# Side-chain changes in a minibinder directed at a Psychrobacter glutaredoxin family protein

A protein surface that mixes polar loops, charged groups and exposed hydrophobic side chains poses a problem of compensation: a binder must cover the nonpolar parts while replacing the hydrogen bonds lost with displaced water. Here that surface belonged to a glutaredoxin family protein from an unclassified Psychrobacter, and the binder had 72 residues. Nothing was tested at the bench; all structures and effects on binding were computed.

Target sequence: MSTDTTKPSQDLRNDIYRALAQSVDITNDPTTSTQNNTNSDDNHLHLAAWWLLGTSACHLCEQAQETLRLFCGVYGIHYQVIDIAKFNERLMMQFADKIPVLLTPQQRLDYPFSIADLQQLILNKNQ

Starting binder: SDLERLRRVFRSFGINFDDEDIQRLQRVFDENGSDEAIEELIRRKGDLNEEEVRFIVRFIRRILRGLRRRRQ

The predicted pose of the binder on its target:
């Protein structure tokens, strides 16, 4: 069973998507039509991926990513790192003292987490 | 508590602030110290780039402002 919060992961991911989607909409503006390519890792949120909230040089985030890289490599799961330093102040303050935070489409898991904790997330997809 | 939140952020970034460092940080803030003065304290104890330092200073100021408000 993952560590729970007051707000479900799906709702948190929607909040993040809305805050960042304005940047994607801007890149699709007719004045930037020569920029029709969007890079998947830096300029896009992958809605099916697991999201690891963190920031660069965060030592715990490096440890979390090492564990996640191993697990996701074995299970064929896609994850991306979301840099909370780019969030507006309200969102940043929600996560700044909690990172690294893993948000799957269904569940939130705060670090520390083990391979076994990650396995439980897969088994708990039904709730 | 707010100090606990501050310590957790420092730990995540590998910033080894002891109690004396935190007191120094609070003193600089209470004396209306500049962002540069706060940044200097942080850079002495961590190897951070400019964006990371700016992020931490934003967090520090928000926490310390709240603590000062409670003392009034």
């Amino acid at each position: 069973m993952s560590t729970d919060t007051t707000k479900p992961s799906q709702d948190l991911r929607n909040d993040i998507y809305r805050a960042l989607a304005q940047s994607v909409d801007i890149t699709n503006d007719p004045t930037t039509s020569t920029q029709n390519n969007t890079n998947s890792d830096d300029n896009h949120l992958h809605l099916a991926a697991w999201w690891l909230l963190g920031t660069s040089a965060c030592h715990l985030c490096e440890q979390a990513q090492e564990t996640l890289r191993l697990f996701c490599g074995v299970y064929g799961i896609h994850y991306q790192v979301i840099d909370i330093a780019k969030f507006n102040e309200r969102l940043m303050m929600q996560f700044a003292d909690k990172i690294p935070v893993l948000l799957t489409p269904q569940q939130r898991l705060d670090y520390p987490f083990s391979i076994a904790d990650l396995q439980q997330l897969i088994l708990n997809k039904n709730q | 508590s707010d100090l606990e939140r501050l310590r957790r952020v420092f730990r995540s970034f590998g910033i080894n602030f002891d109690d004396e460092d935190i007191q120094r940080l609070q003193r600089v803030f209470d004396e209306n110290g500049s962002d540069e003065a706060i940044e200097e304290l942080i850079r002495r104890k961590g190897d951070l780039n400019e964006e990371e330092v700016r992020f931490i200073v934003r967090f520090i100021r928000r926490i310390l402002r709240g603590l000062r408000r409670r003392r009034q």

The starting binder, which had no reliably predicted pose, was the first working design. Each variant was made from the working design and compared with it. All changes were in the binder.

## 1. Ser12Trp + Arg58Ile

The model predicted impaired binding. The pair added an indole to helix 1 and removed a positive charge from helix 4. Neither design had a dependable pose, so contacts could not explain the loss.

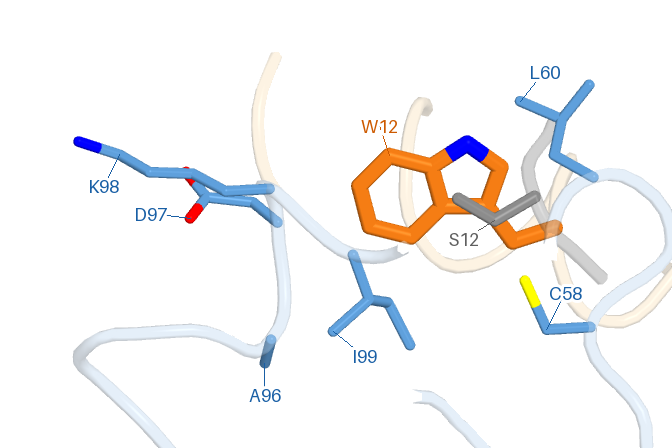
Ser12Trp near target Cys58, Leu60 and Ala96 to Ile99, with the old side chain gray, the new one orange and target residues blue. Throughout, dashed lines are the polar contacts of just the one model drawn; the description keeps to bonds found in a majority of the models.

## 2. Arg5Ile

Predicted binding after Arg5Ile was weaker. A branched hydrocarbon replaced a long cationic side chain in helix 1, and the binder's placement remained uncertain.

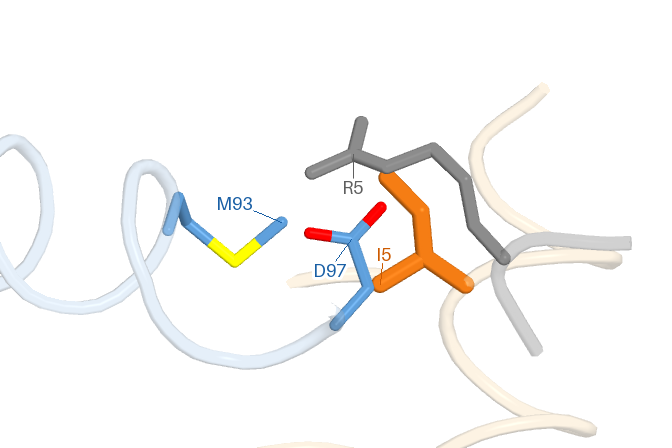
Arg5Ile with target Met93 and Asp97.

## 3. Arg5Lys + Arg58Lys

Binding was expected to deteriorate. Both charges survived, though lysine offers fewer hydrogen-bonding groups than arginine. No pose emerged to show which change mattered.

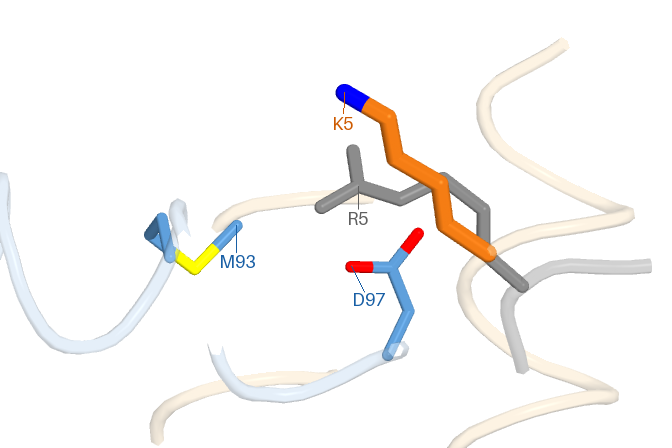
Arg5Lys with target Met93 and Asp97.

## 4. Arg62Met

Against the working design, this variant's modelled hold was neither firmer nor looser. Removing this helix 4 charge left the pose unresolved, and the change was dropped.

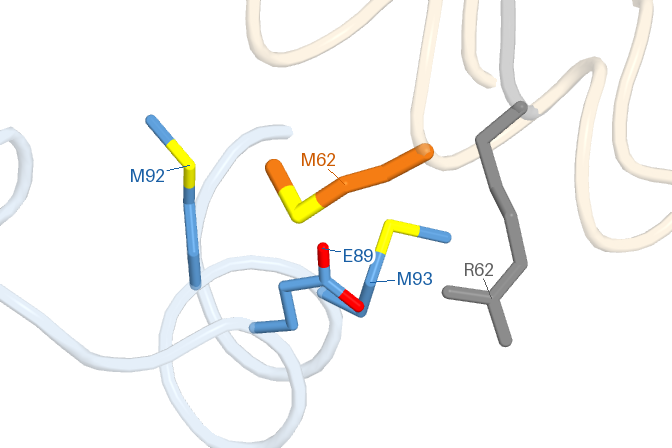
Arg62Met with target Glu89, Met92 and Met93.

## 5. Arg5Glu

The predicted outlook for Arg5Glu was negative. No contacts could be assigned, but together with Arg5Ile, the charge reversal suggested that position 5 preferred a cation.

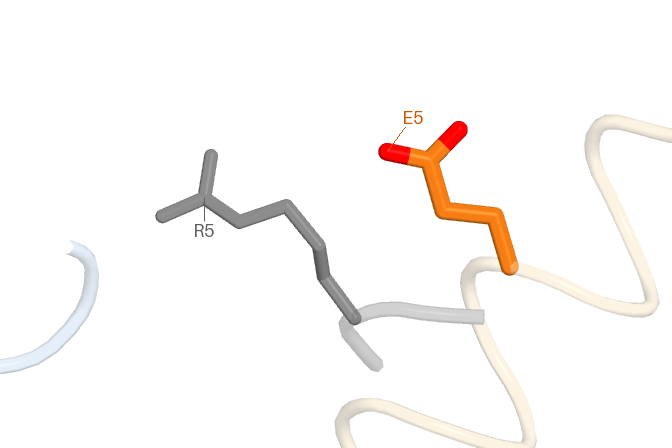
Arg5Glu, with the old binder laid onto the new pose and no target residue close enough to draw.

## 6. Arg8Lys

In computed binding, this variant was essentially unchanged. The swap preserved a positive charge in helix 1 without settling the pose, and the starting binder remained the working design.

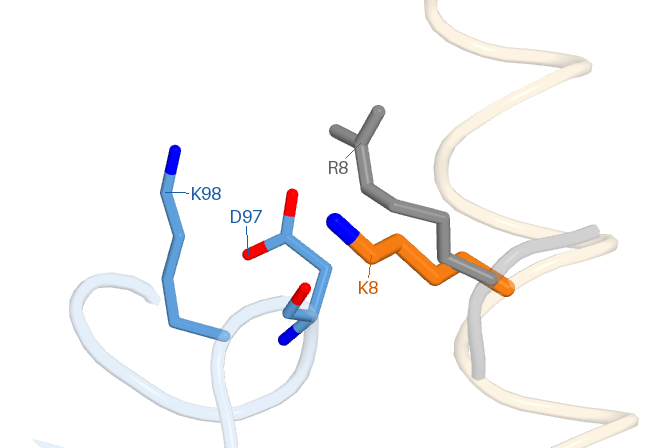
Arg8Lys with target Asp97 and Lys98.

## 7. Phe13His + Arg62Glu

The model predicted improved binding, and a credible pose appeared. His13, in helix 1, rested against target Cys58. Glu62, in helix 4, packed against target Met93, although it lay near the like charge of target Glu89. The smaller, polar imidazole may have suited the target's loop better than a phenyl ring, but neither change was tested alone. Both entered the working design.

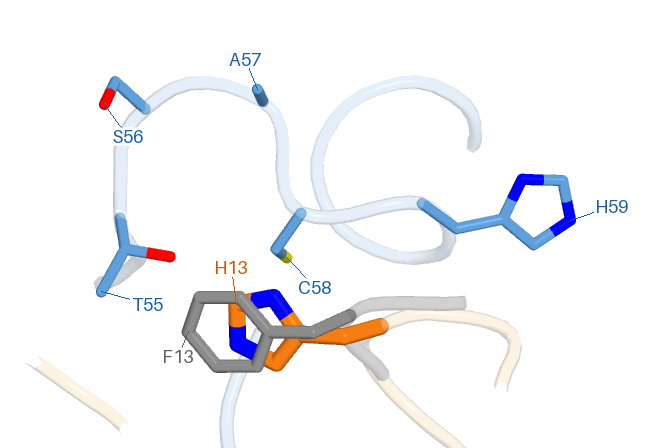
Phe13His with target residues Thr55 to His59.

## 8. Ser12Asn

Predicted binding after Ser12Asn was much stronger. Ser12 had formed main-chain hydrogen bonds with target His59 and Leu60 and packed against Leu60. Asn12 kept that packing and the main-chain bond to His59, while its side chain bonded to the target backbone at His59, Leu60 and Ile99. An amide reaches farther than a hydroxyl and has separate donor and acceptor groups, which probably let it bridge these two target segments.

The pose also shifted: binder His13 gained packing against target Ala57, and binder Glu52 a hydrogen bond to target Ser56. Asn12 was carried forward.

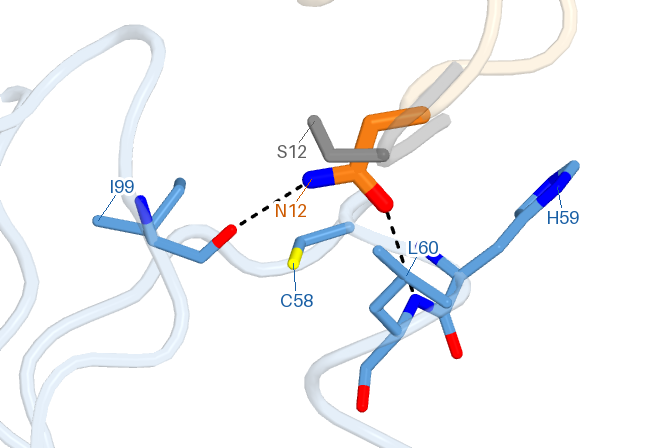
Ser12Asn with target Cys58, His59, Leu60 and Ile99.

## 9. Leu3Thr

Binding was expected to hold steady. Neither side chain at this helix 1 position made lasting contact with the target, and Leu3 stayed.

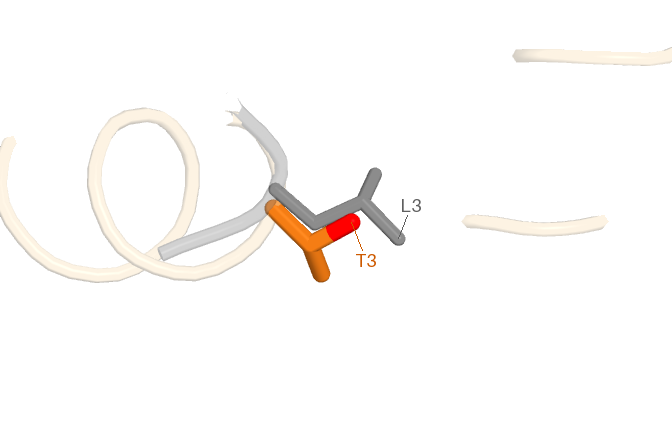
Leu3Thr, with no target residue close enough to draw.

## 10. Arg58Met + Ile63Met

The variant's modelled hold was far looser, and its pose became unreliable. Binder Arg58 had hydrogen-bonded to the backbone of target Ala85 and Phe87, formed a salt bridge with Glu89 and packed against Met92. Binder Ile63, also in helix 4, had lain against target Met93. Methionine cannot reproduce arginine's polar interactions, a plausible cause of the loss, although the two changes were not separated.

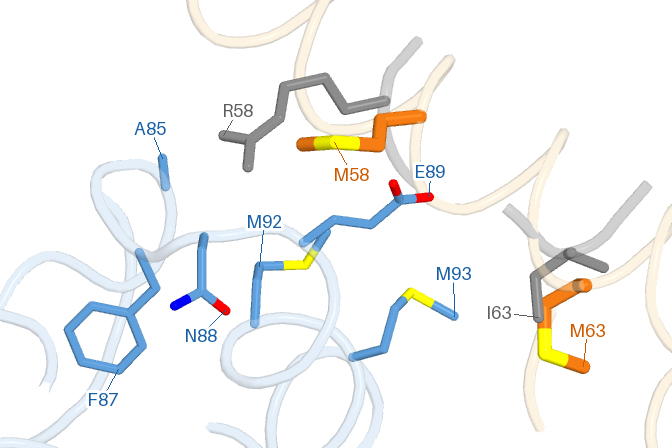
Arg58Met + Ile63Met with target Ala85, Phe87, Glu89, Met92 and Met93.

## 11. Asp2Phe + Glu52Ile

The predicted outlook for this pair was negative. Position 2 had no persistent target contact with either side chain. In helix 4, Ile52 kept the packing against target Ala57 but lost glutamate's hydrogen bond to Ser56. This variant alone could not show which change was responsible.

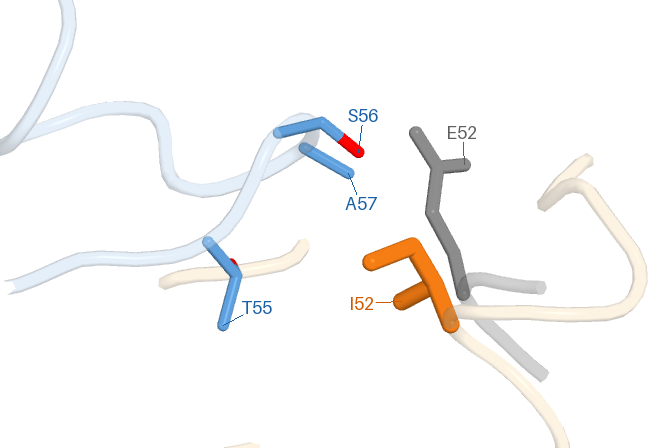
Glu52Ile with target Thr55, Ser56 and Ala57.

## 12. His13Ile

In computed binding, this variant was severely impaired, with no dependable pose. His13 had hydrogen-bonded to target Thr55 while packing against Ala57 and Cys58. Isoleucine, like the original phenylalanine, lacks a polar group for that bond, suggesting that hydrophobic contact was insufficient here.

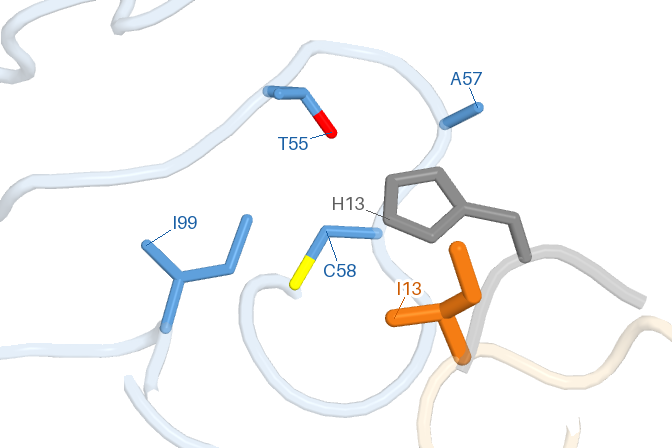
His13Ile, laid onto the earlier design's pose, with target Thr55, Ala57, Cys58 and Ile99.

## 13. Leu48Phe + Ile63Lys

The model predicted greatly impaired binding and no longer placed the binder reliably. Leu48, in a binder loop, had only grazed target Ala57, while Ile63 had packed against Met93. Either a bulky ring in the loop or a charge beside the target's methionine could have been responsible.

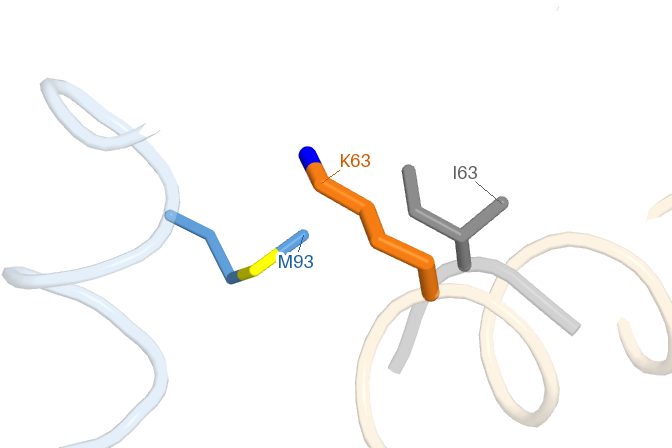
Ile63Lys, laid onto the earlier design's pose, with target Met93.

## 14. Arg5Val + Arg8Gln

Predicted binding after this pair was much weaker, and the pose was lost. Both arginines had formed salt bridges with target Asp97; Arg5 had also packed against it and bonded to the backbone of Met93. Two neutral replacements probably left that carboxylate without a partner, though their individual costs were unknown.

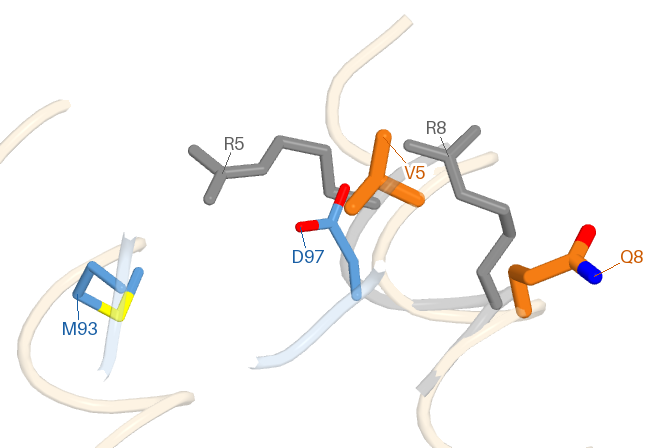
Arg5Val + Arg8Gln, laid onto the earlier design's pose, with target Met93 and Asp97.

## 15. Glu52Ile

Binding was expected to improve. Ile52 again gave up the hydrogen bond to target Ser56 and kept the packing against Ala57. A hydrocarbon may cover alanine's methyl group more favorably than a carboxylate, which is costly to strip of water. The result pointed to Asp2Phe as the liability in variant 11, for reasons the contacts did not reveal. Ile52 joined the working design.

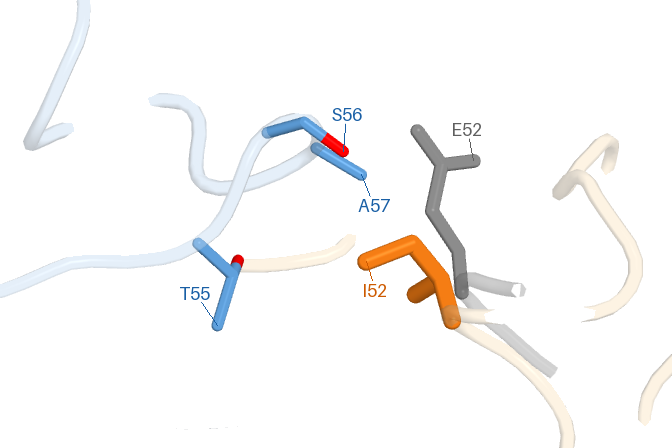
Glu52Ile with target Thr55, Ser56 and Ala57.

## 16. Arg5Lys

The variant's modelled hold was about as firm as before. Lys5 still packed against target Asp97 but lost the salt bridge and the bond to the Met93 backbone. A nearby positive charge may have sufficed with binder Arg8 still present. Arg5 was retained.

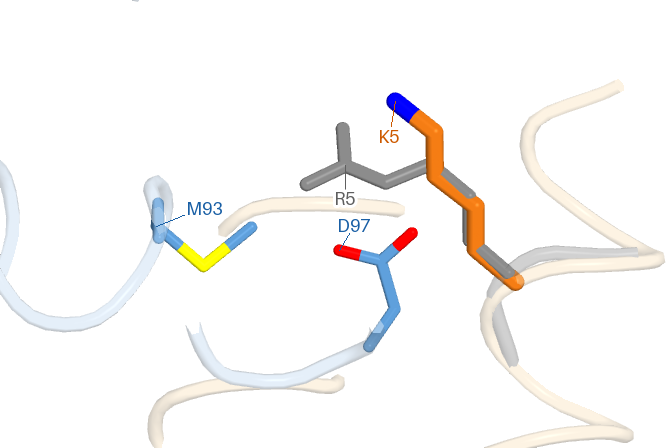
Arg5Lys with target Met93 and Asp97.

## 17. Arg65Leu

The predicted outlook was neutral. This helix 4 position had no steady hold on the target before or after, and the change was not adopted.

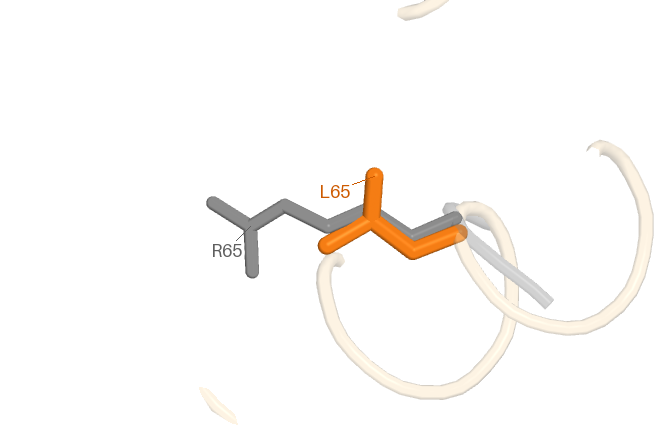
Arg65Leu, with no target residue close enough to draw.

## 18. Ile63Val

In computed binding, this variant was about unchanged. Valine, one carbon shorter, only brushed target Met93, suggesting that isoleucine's closer packing contributed little. Ile63 was kept.

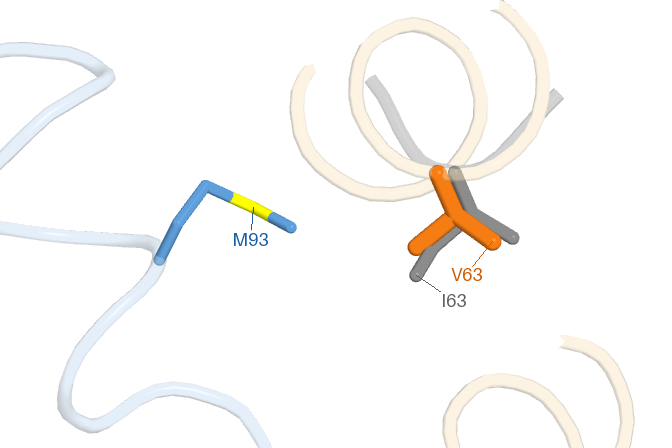
Ile63Val with target Met93.

## The final design and what the target wants

The best design was variant 15, carrying Ser12Asn + Phe13His + Glu52Ile + Arg62Glu. Its predicted binding far exceeded that of the start, and its interface was modelled with confidence.

Final binder: SDLERLRRVFRNHGINFDDEDIQRLQRVFDENGSDEAIEELIRRKGDLNEEIVRFIVRFIREILRGLRRRRQ

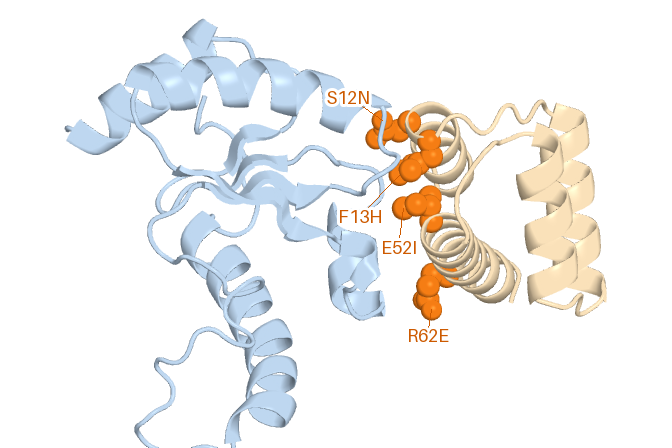
The final complex, with the target pale blue, the binder pale orange and side chains that differ from the start as orange spheres.

In helix 1, the predictions favored polar side chains matched to the target's backbone and loops: asparagine at 12 for target His59, Leu60 and Ile99, and histidine at 13 for Thr55, Ala57 and Cys58. They also favored positive charge at binder positions 5 and 8, facing target Asp97, with lysine tolerated at 5.

In helix 4, they favored isoleucine at 52 against target Ala57 and, less conclusively, arginine at 58 for Glu89 and the neighboring backbone. Binder Phe55 packed against target Thr55, Ile84, Ala85, Met92 and Ala96, binder Phe59 against Met93 and Ala96, and binder Glu51 paired with Lys86 despite lying near Asp83; these positions were never varied. Binder Glu62 and Ile63 also covered target Met93, with valine acceptable at 63.

The predictions argued against a purely hydrophobic residue at 13, against removing the positive charges facing Asp97 and, from paired changes only, against replacing Arg58. Changes at binder positions without steady target contact brought no predicted gain.